# Shaping a minibinder for a NIPSNAP domain

A methionine on a strand, its flexible, oily side chain within reach of two binder helices, marks this site on a NIPSNAP domain-containing protein from Chloroflexota.

Target sequence: MDQMRSYTINKGMMDSWIKLFESGIKPAHEAVGMPVVATWVNADHNQFIWVRRFPDGADVPAKESEFRESEGFKSLGTQPGDHIAKMDVQNLEQGKLAA

Starting minibinder, 94 residues: GYEGWSEDEQGVKAINLLAEIREILENGGDLEEVKEKFKEVIELLKLLVKKYPDKKKVVEEFEEAIKEYADKDREKLLELAEEIKHFLFMLFGI

Co-folded model of the target and the binder:
């Protein structure tokens, strides 16, 4: 199962957010088996959109709890809250694209 | 109610309610609307900390602070909304 997350980023903080995402958030997700599969920034440069992947058959709430208990997550401290203004989250079913 | 929601859904809702509160306060909006939204935030926080007895007291302190400033101090309410946001992101965010 893939999960799309769209974050409105505080004005002037997108570049700092991307650095935090690459150096901390992405590696923290990889460490618990929830890899980041895609990222985007919208044309207005104020929304960061990304997708994380859960293992096949995972208990999604349990994996999310495992991530929040991880050292990678805890090491982020106040930094995510410093950047993120609001959040939108959608769980995604895998689509089959025509060959 | 929020009891059937996952922890992630509860946390996301709380963050977005805090964003709405900040916007109302910054624009000189209605403190009764702010008070109602803080009640929802506290409901969500209480659900989120159910399994963390050491965090229940922190949520009670937020609730008491909200009651103290609800009708009189927009700047203190803004500071409190930011403090609750950081609490959420340290425990339940991303």

Every structure and binding verdict here comes from computation, not experiment. Each design mutates the reference, meaning the best binder so far.

## 1. E82->Q

Binder E82, on helix 4, has no lasting contact with the target. What happens when its charge is removed?

Prediction: The mutation is expected to be harmless, and the starting design remains the reference. Q82 only grazes target G81, probably too lightly to matter.

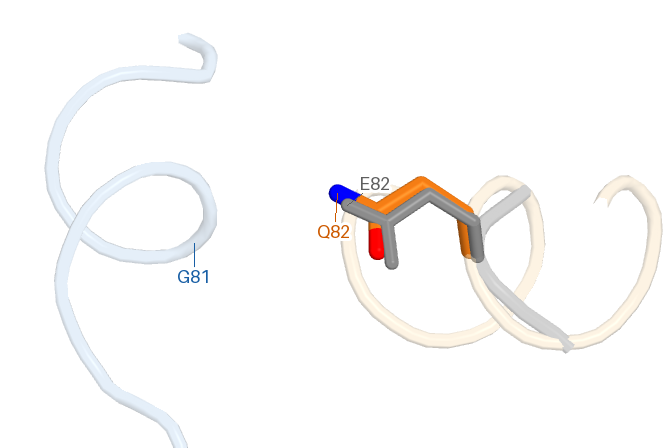
E82->Q, with the old side chain in gray, the new in orange and target G81 in blue. The close-ups each come from a single predicted structure, whose polar contacts are dashed; a bond that most other predictions lack is treated as absent in the text.

## 2. M90->N + L91->I

On helix 4, M90 brushes target F73, G77 and T78, while L91 brushes target R68 and F73. How do a polar amide and a β-branched side chain fare here?

Prediction: The pair is predicted to be harmful and is dropped. N90 makes no stable contact, and I91 grazes only target R68. Both replacements suit helices less well, so either could unsettle this turn.

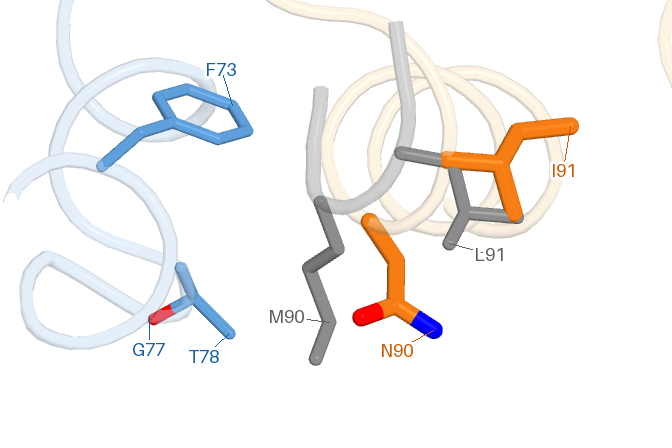
M90->N + L91->I beside target F73, G77 and T78.

## 3. S6->T + I94->P

Loop residue S6 has no regular partner. Terminal I94 lies against target I25, W50, F67, F73 and P80, its backbone hydrogen-bonding to target R5 and R52. What follows from changing both ends?

Prediction: This combination is predicted to be helpful and becomes the reference. T6 skims target P61 and E64. P94 loses those hydrogen bonds but nestles among target Y7, I25, F73, L76 and P80. Its rigid ring may suit this hydrophobic pocket, though neither mutation is tested alone.

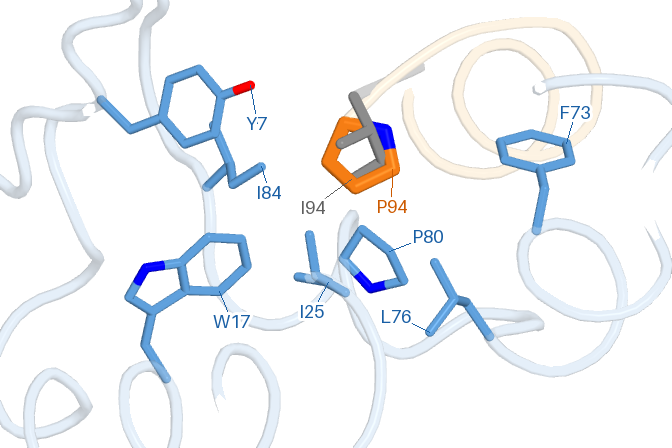
I94->P among target Y7, W17, I25, F73, L76, P80 and I84.

## 4. V12->L + K51->M

V12, on helix 1, rests on target M87, and loop residue K51 lies near the likewise positive target R68. What if the first grows and the second loses its charge?

Prediction: Severely harmful, by the computed ranking, so the reference stands. L12 reaches target M87 and V89, while M51 finds no partner. Binder I15 loses target M87, binder F89 loses target P80, and binder D8 switches its salt bridge from target R5 to R68. Leucine may be pushing helix 1 out of position.

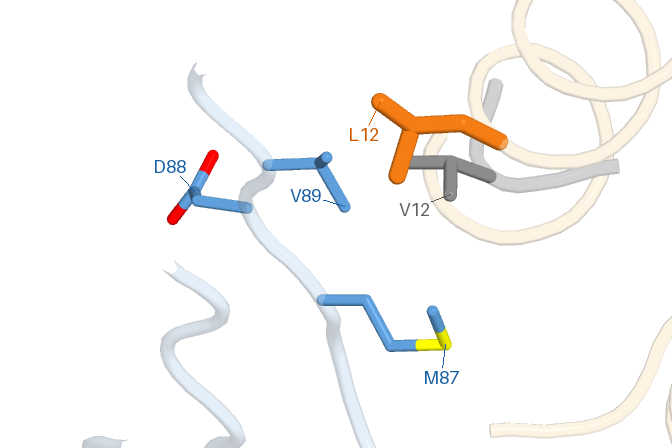
V12->L beside target M87, D88 and V89.

## 5. D8->Y + A19->F

On helix 1, D8 forms a salt bridge with target R5 while pressing against the negative target E64, and A19 touches target K86. How will two aromatic rings do?

Prediction: Together they are predicted to be very harmful, and neither is kept. Y8 still meets target E64 but forfeits the salt bridge, and F19 covers target A85 and K86. Added bulk may be the problem, although the lost charge could contribute.

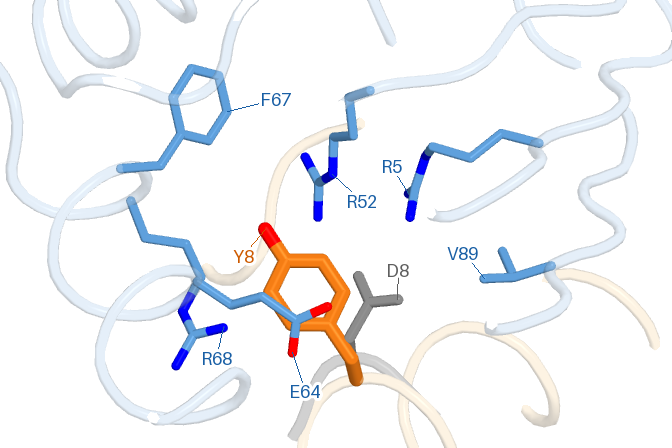
D8->Y with target R5, R52, E64, F67, R68 and V89.

## 6. I15->M + H86->Y

I15, on helix 1, leans on target M87, and H86, on helix 4, meets target G81 and D82. What does longer reach bring?

Prediction: A harmful result is expected, leaving the reference unchanged. M15 adds target A85, and Y86 adds target T78 and a hydrogen bond to target D82. Binder A19 loses target K86, but the contacts, mostly gains, do not explain the decline.

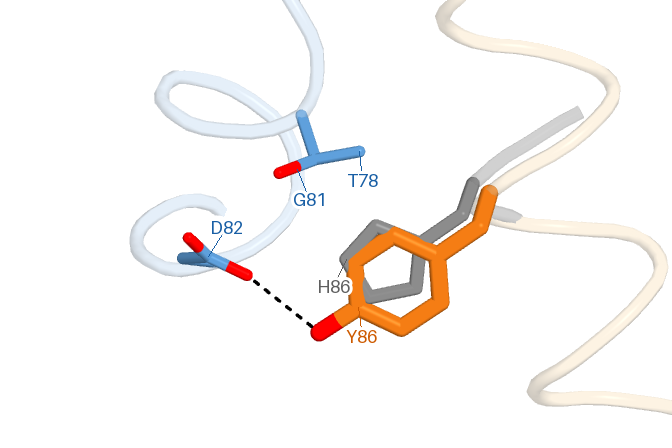
H86->Y beside target T78, G81 and D82.

## 7. F89->W + P94->V

F89, on helix 4, sits against target P80, G81, I84 and M87, while P94 occupies the hydrophobic pocket. Suppose one ring is enlarged and the other removed: what then?

Prediction: The change is predicted to be strongly harmful and is discarded. W89 keeps the same partners, but V94 leaves the pocket and touches only target M87. The vacated pocket is a plausible cause, though tryptophan may share the blame.

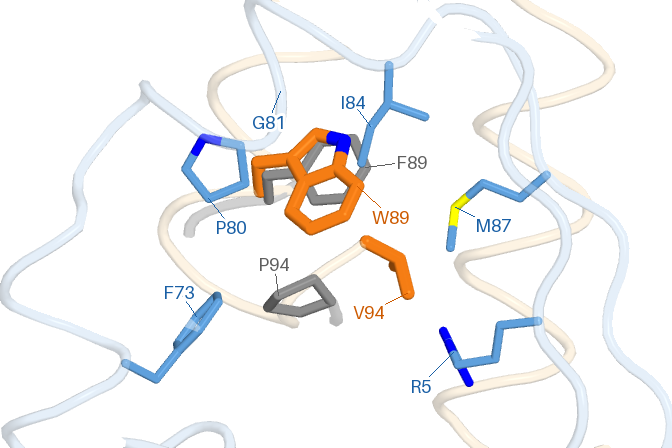
F89->W + P94->V, the old binder laid onto the new pose, with target R5, F73, P80, G81, I84 and M87.

## 8. K51->E

Binder K51 still lies near target R68. What does reversing its charge do?

Prediction: The reversal is computed to be harmful, so lysine stays. E51 forms no salt bridge or other lasting target contact, and binder P94 loses target L76. The cause is unclear, but an opposite charge evidently does not guarantee a pairing.

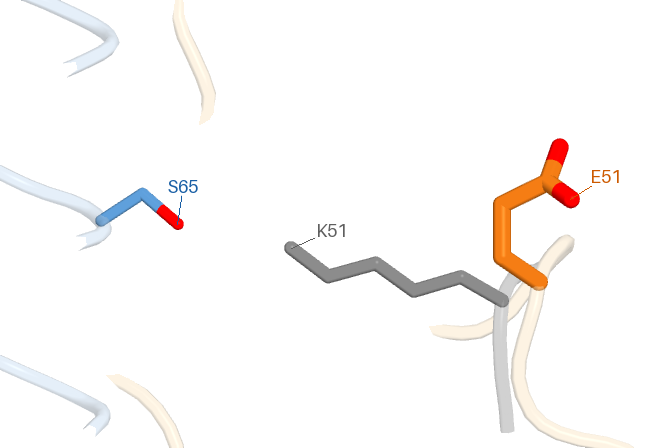
K51->E with target S65.

## 9. H86->Q

H86 lies against target G81 and D82. Can glutamine stand in for its ring?

Prediction: The swap is predicted to be harmless, without displacing the reference. Q86 holds on to target G81 and hydrogen-bonds to target D82, suggesting that a polar group of similar reach does the same job.

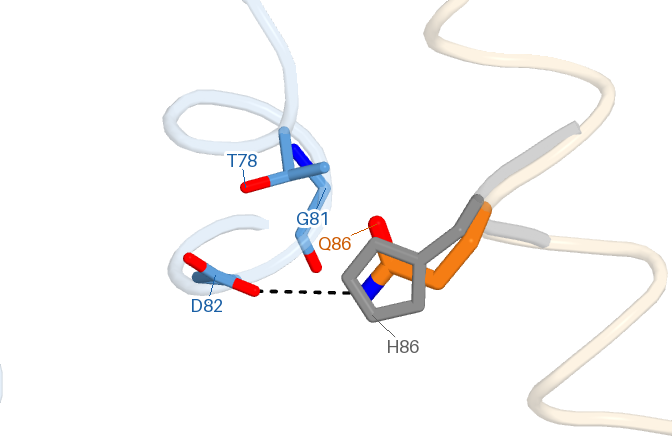
H86->Q beside target T78, G81 and D82.

## 10. I15->V + E82->Q

I15 contacts target M87, and E82 now grazes target G81. What comes of trimming one and neutralizing the other?

Prediction: The pair is expected to be helpful, and both enter the reference. V15 retains target M87, and Q82 brushes target G81 and D82. Binder H86 gains target T78, while binder P94 gains target F67 and a backbone hydrogen bond to target Y7. E82->Q alone changed little earlier, hinting that the smaller valine improves the seating, perhaps aided by less repulsion from target D82.

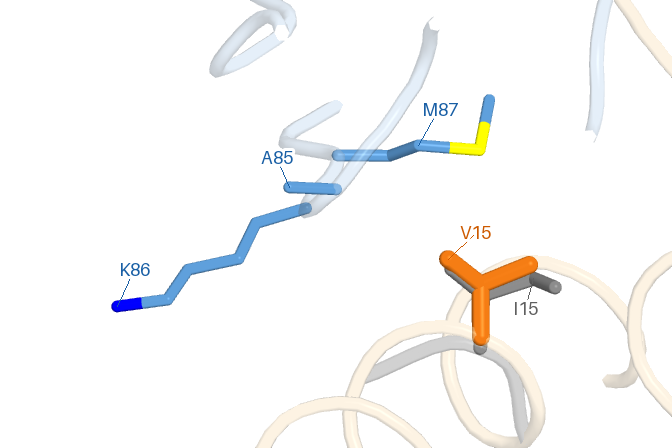
I15->V beside target A85, K86 and M87.

## 11. D8->R + F89->W

D8 pairs with target R5 beside target E64, and F89 spans target P80, G81, I84 and M87. How does a charge reversal combine with a larger ring?

Prediction: The modelled effect is harmful, and the reference holds. R8 forms a salt bridge with target E64 and touches target V89. W89 keeps its neighbors, but binder H86 loses target G81, as in design 7. That recurrence suggests crowding by tryptophan, without isolating it.

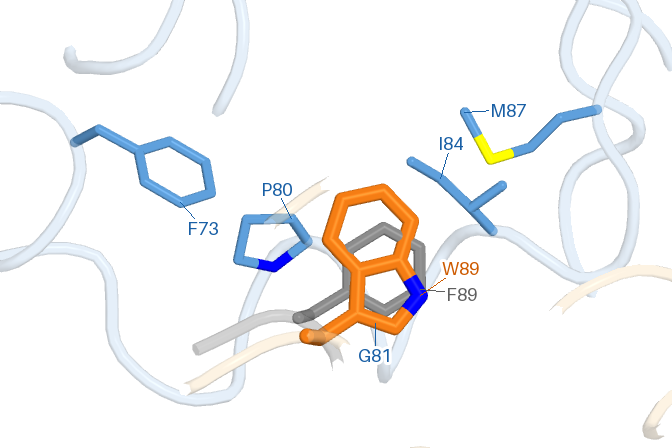
F89->W among target F73, P80, G81, I84 and M87.

## 12. D8->T + F92->Q

D8 retains its salt bridge to target R5, and F92, on helix 4, touches target M87. What if both become neutral and polar?

Prediction: These mutations are predicted to be harmless but are not carried forward. T8 meets target V89, and the backbone of Q92 hydrogen-bonds to target R68. Either the old contacts are dispensable or the new ones compensate.

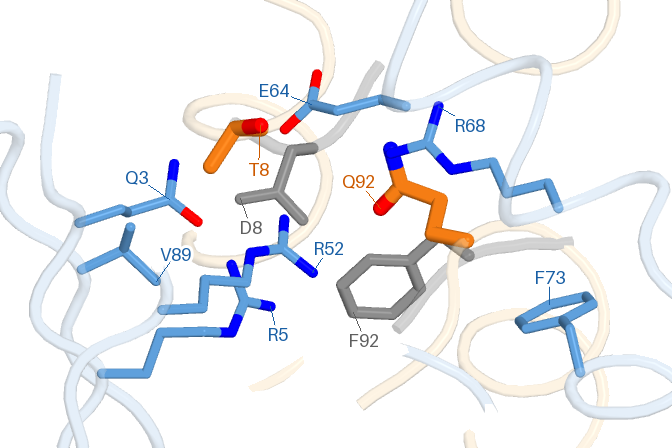
D8->T + F92->Q with target Q3, R5, R52, E64, R68, F73 and V89.

## 13. H86->N

H86 now touches target T78 and G81 and hydrogen-bonds to target D82. How does a short amide compare?

Prediction: Asparagine is expected to be harmful, so histidine remains. N86 keeps only target T78. It may be too short to reach target G81 and D82 as glutamine did.

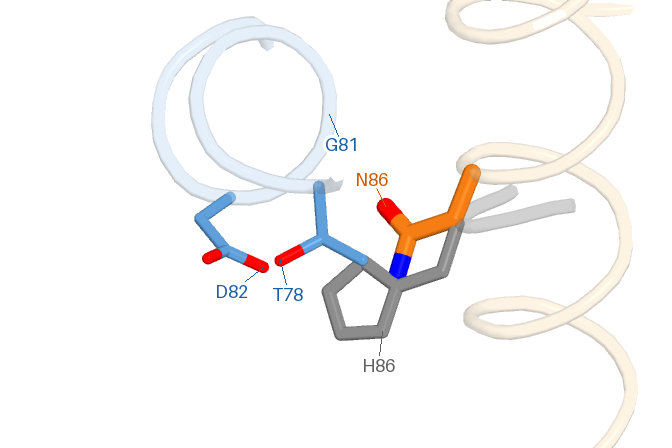
H86->N beside target T78, G81 and D82.

## 14. G11->Q

G11, within helix 1, makes no persistent target contact. What happens when it acquires a side chain?

Prediction: Glutamine is predicted to be helpful and joins the reference. Q11 settles against target M87, while binder D8 trades its salt bridge with target R5 for a hydrogen bond to target Q3 and contact with target V89. The benefit may come from covering the methionine and from replacing a flexible glycine inside a helix.

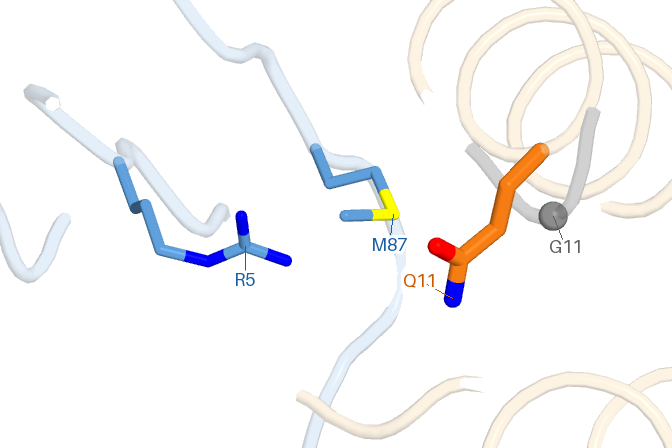
G11->Q with target R5 and M87.

## 15. V12->L

V12 now fits against target M87, D88 and V89. What does one extra carbon do on its own?

Prediction: It is computed to be severely harmful, and valine stays. L12 and binder D8 both lose target V89, and binder Q11 loses target M87. Leucine seems to wedge the helix away from the strand, which could also account for design 4.

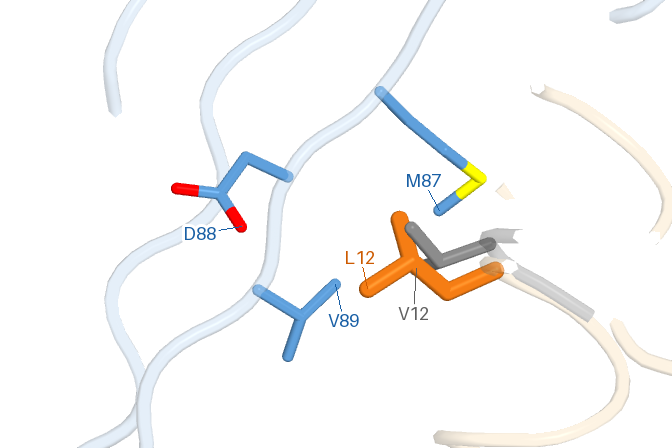
V12->L against target M87, D88 and V89.

## 16. D8->N

D8 hydrogen-bonds to target Q3, touches target V89 and sits near the negative target E64. Does its charge matter?

Prediction: Removing it is predicted to be harmless, and the reference is unchanged. N8 keeps target V89 and hydrogen-bonds to target E64 instead, apparently an even exchange.

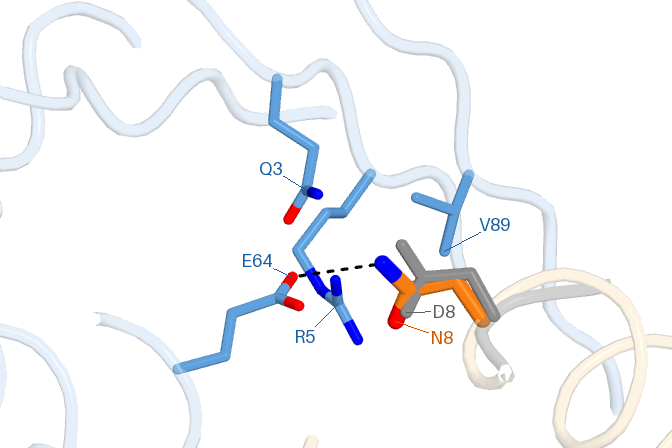
D8->N with target Q3, R5, E64 and V89.

## 17. H86->N + M90->E

H86 engages target T78, G81 and D82, and M90 rests on target G77 and T78. How does asparagine fare alongside a new glutamate?

Prediction: The pair comes out as harmless in the calculation, and is not adopted. N86 keeps only target T78, and E90 only target G77. The contacts do not explain the difference from design 13; either E90 or the newer reference may offset the loss.

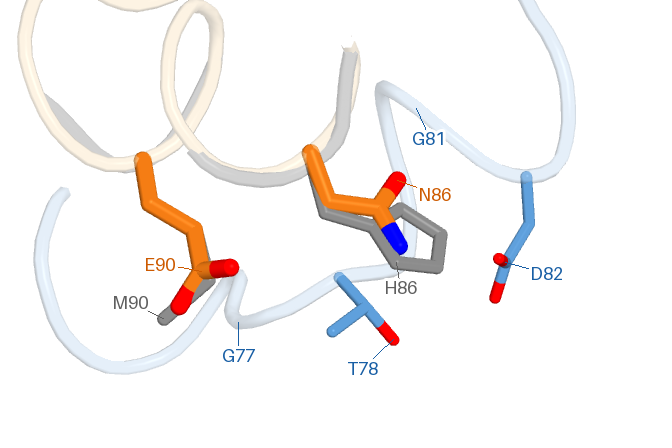
H86->N + M90->E beside target G77, T78, G81 and D82.

## 18. N16->W + F89->M

N16, on helix 1, hydrogen-bonds to the backbone of target M87, and F89 covers target P80, G81, I84 and M87. What if one helix gains an aromatic side chain as the other loses one?

Prediction: The exchange is predicted to be harmful and is set aside. W16 preserves the hydrogen bond and adds target K86, but M89 holds only target I84, and binder P94 loses target I25 and L76. Losing phenylalanine's broad face is a likely cause, although W16 may contribute.

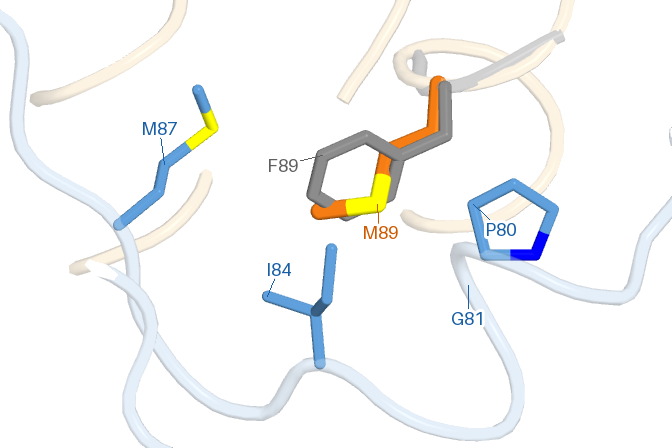
F89->M among target P80, G81, I84 and M87.

## What this target wants

The best binder is design 14, carrying S6->T + G11->Q + I15->V + E82->Q + I94->P. Its interface is confidently modelled and predicted to be far better than the starting one.

Final sequence: GYEGWTEDEQQVKAVNLLAEIREILENGGDLEEVKEKFKEVIELLKLLVKKYPDKKKVVEEFEEAIKEYADKDREKLLELAQEIKHFLFMLFGP

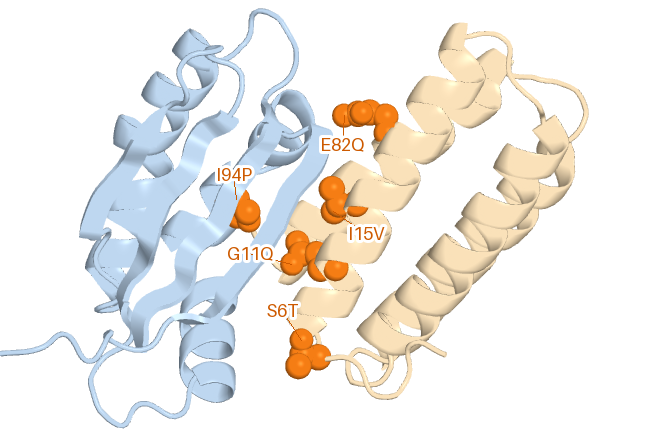
The final complex, with the target pale blue, the binder pale orange and side chains that differ from the start as orange spheres.

The predictions favor a close fit around target M87. On binder helix 1, that means glutamine at 11 and compact valines at 12 and, less certainly, 15, with N16 hydrogen-bonding to the target backbone. On helix 4, they favor phenylalanine at 89 over target P80, G81 and I84, and histidine or glutamine at 86 to reach target D82. At binder position 94, they favor proline in the hydrophobic pocket around target I25, L76 and P80, though it arrives together with T6.

Binder position 8 appears to accept small polar side chains without needing a salt bridge. The clearest thing to avoid is leucine at 12, followed by glutamate at 51; asparagine at 86 depends on context. Bulky residues at 8 and replacements for F89 are also disfavored, but only on the evidence of paired mutations.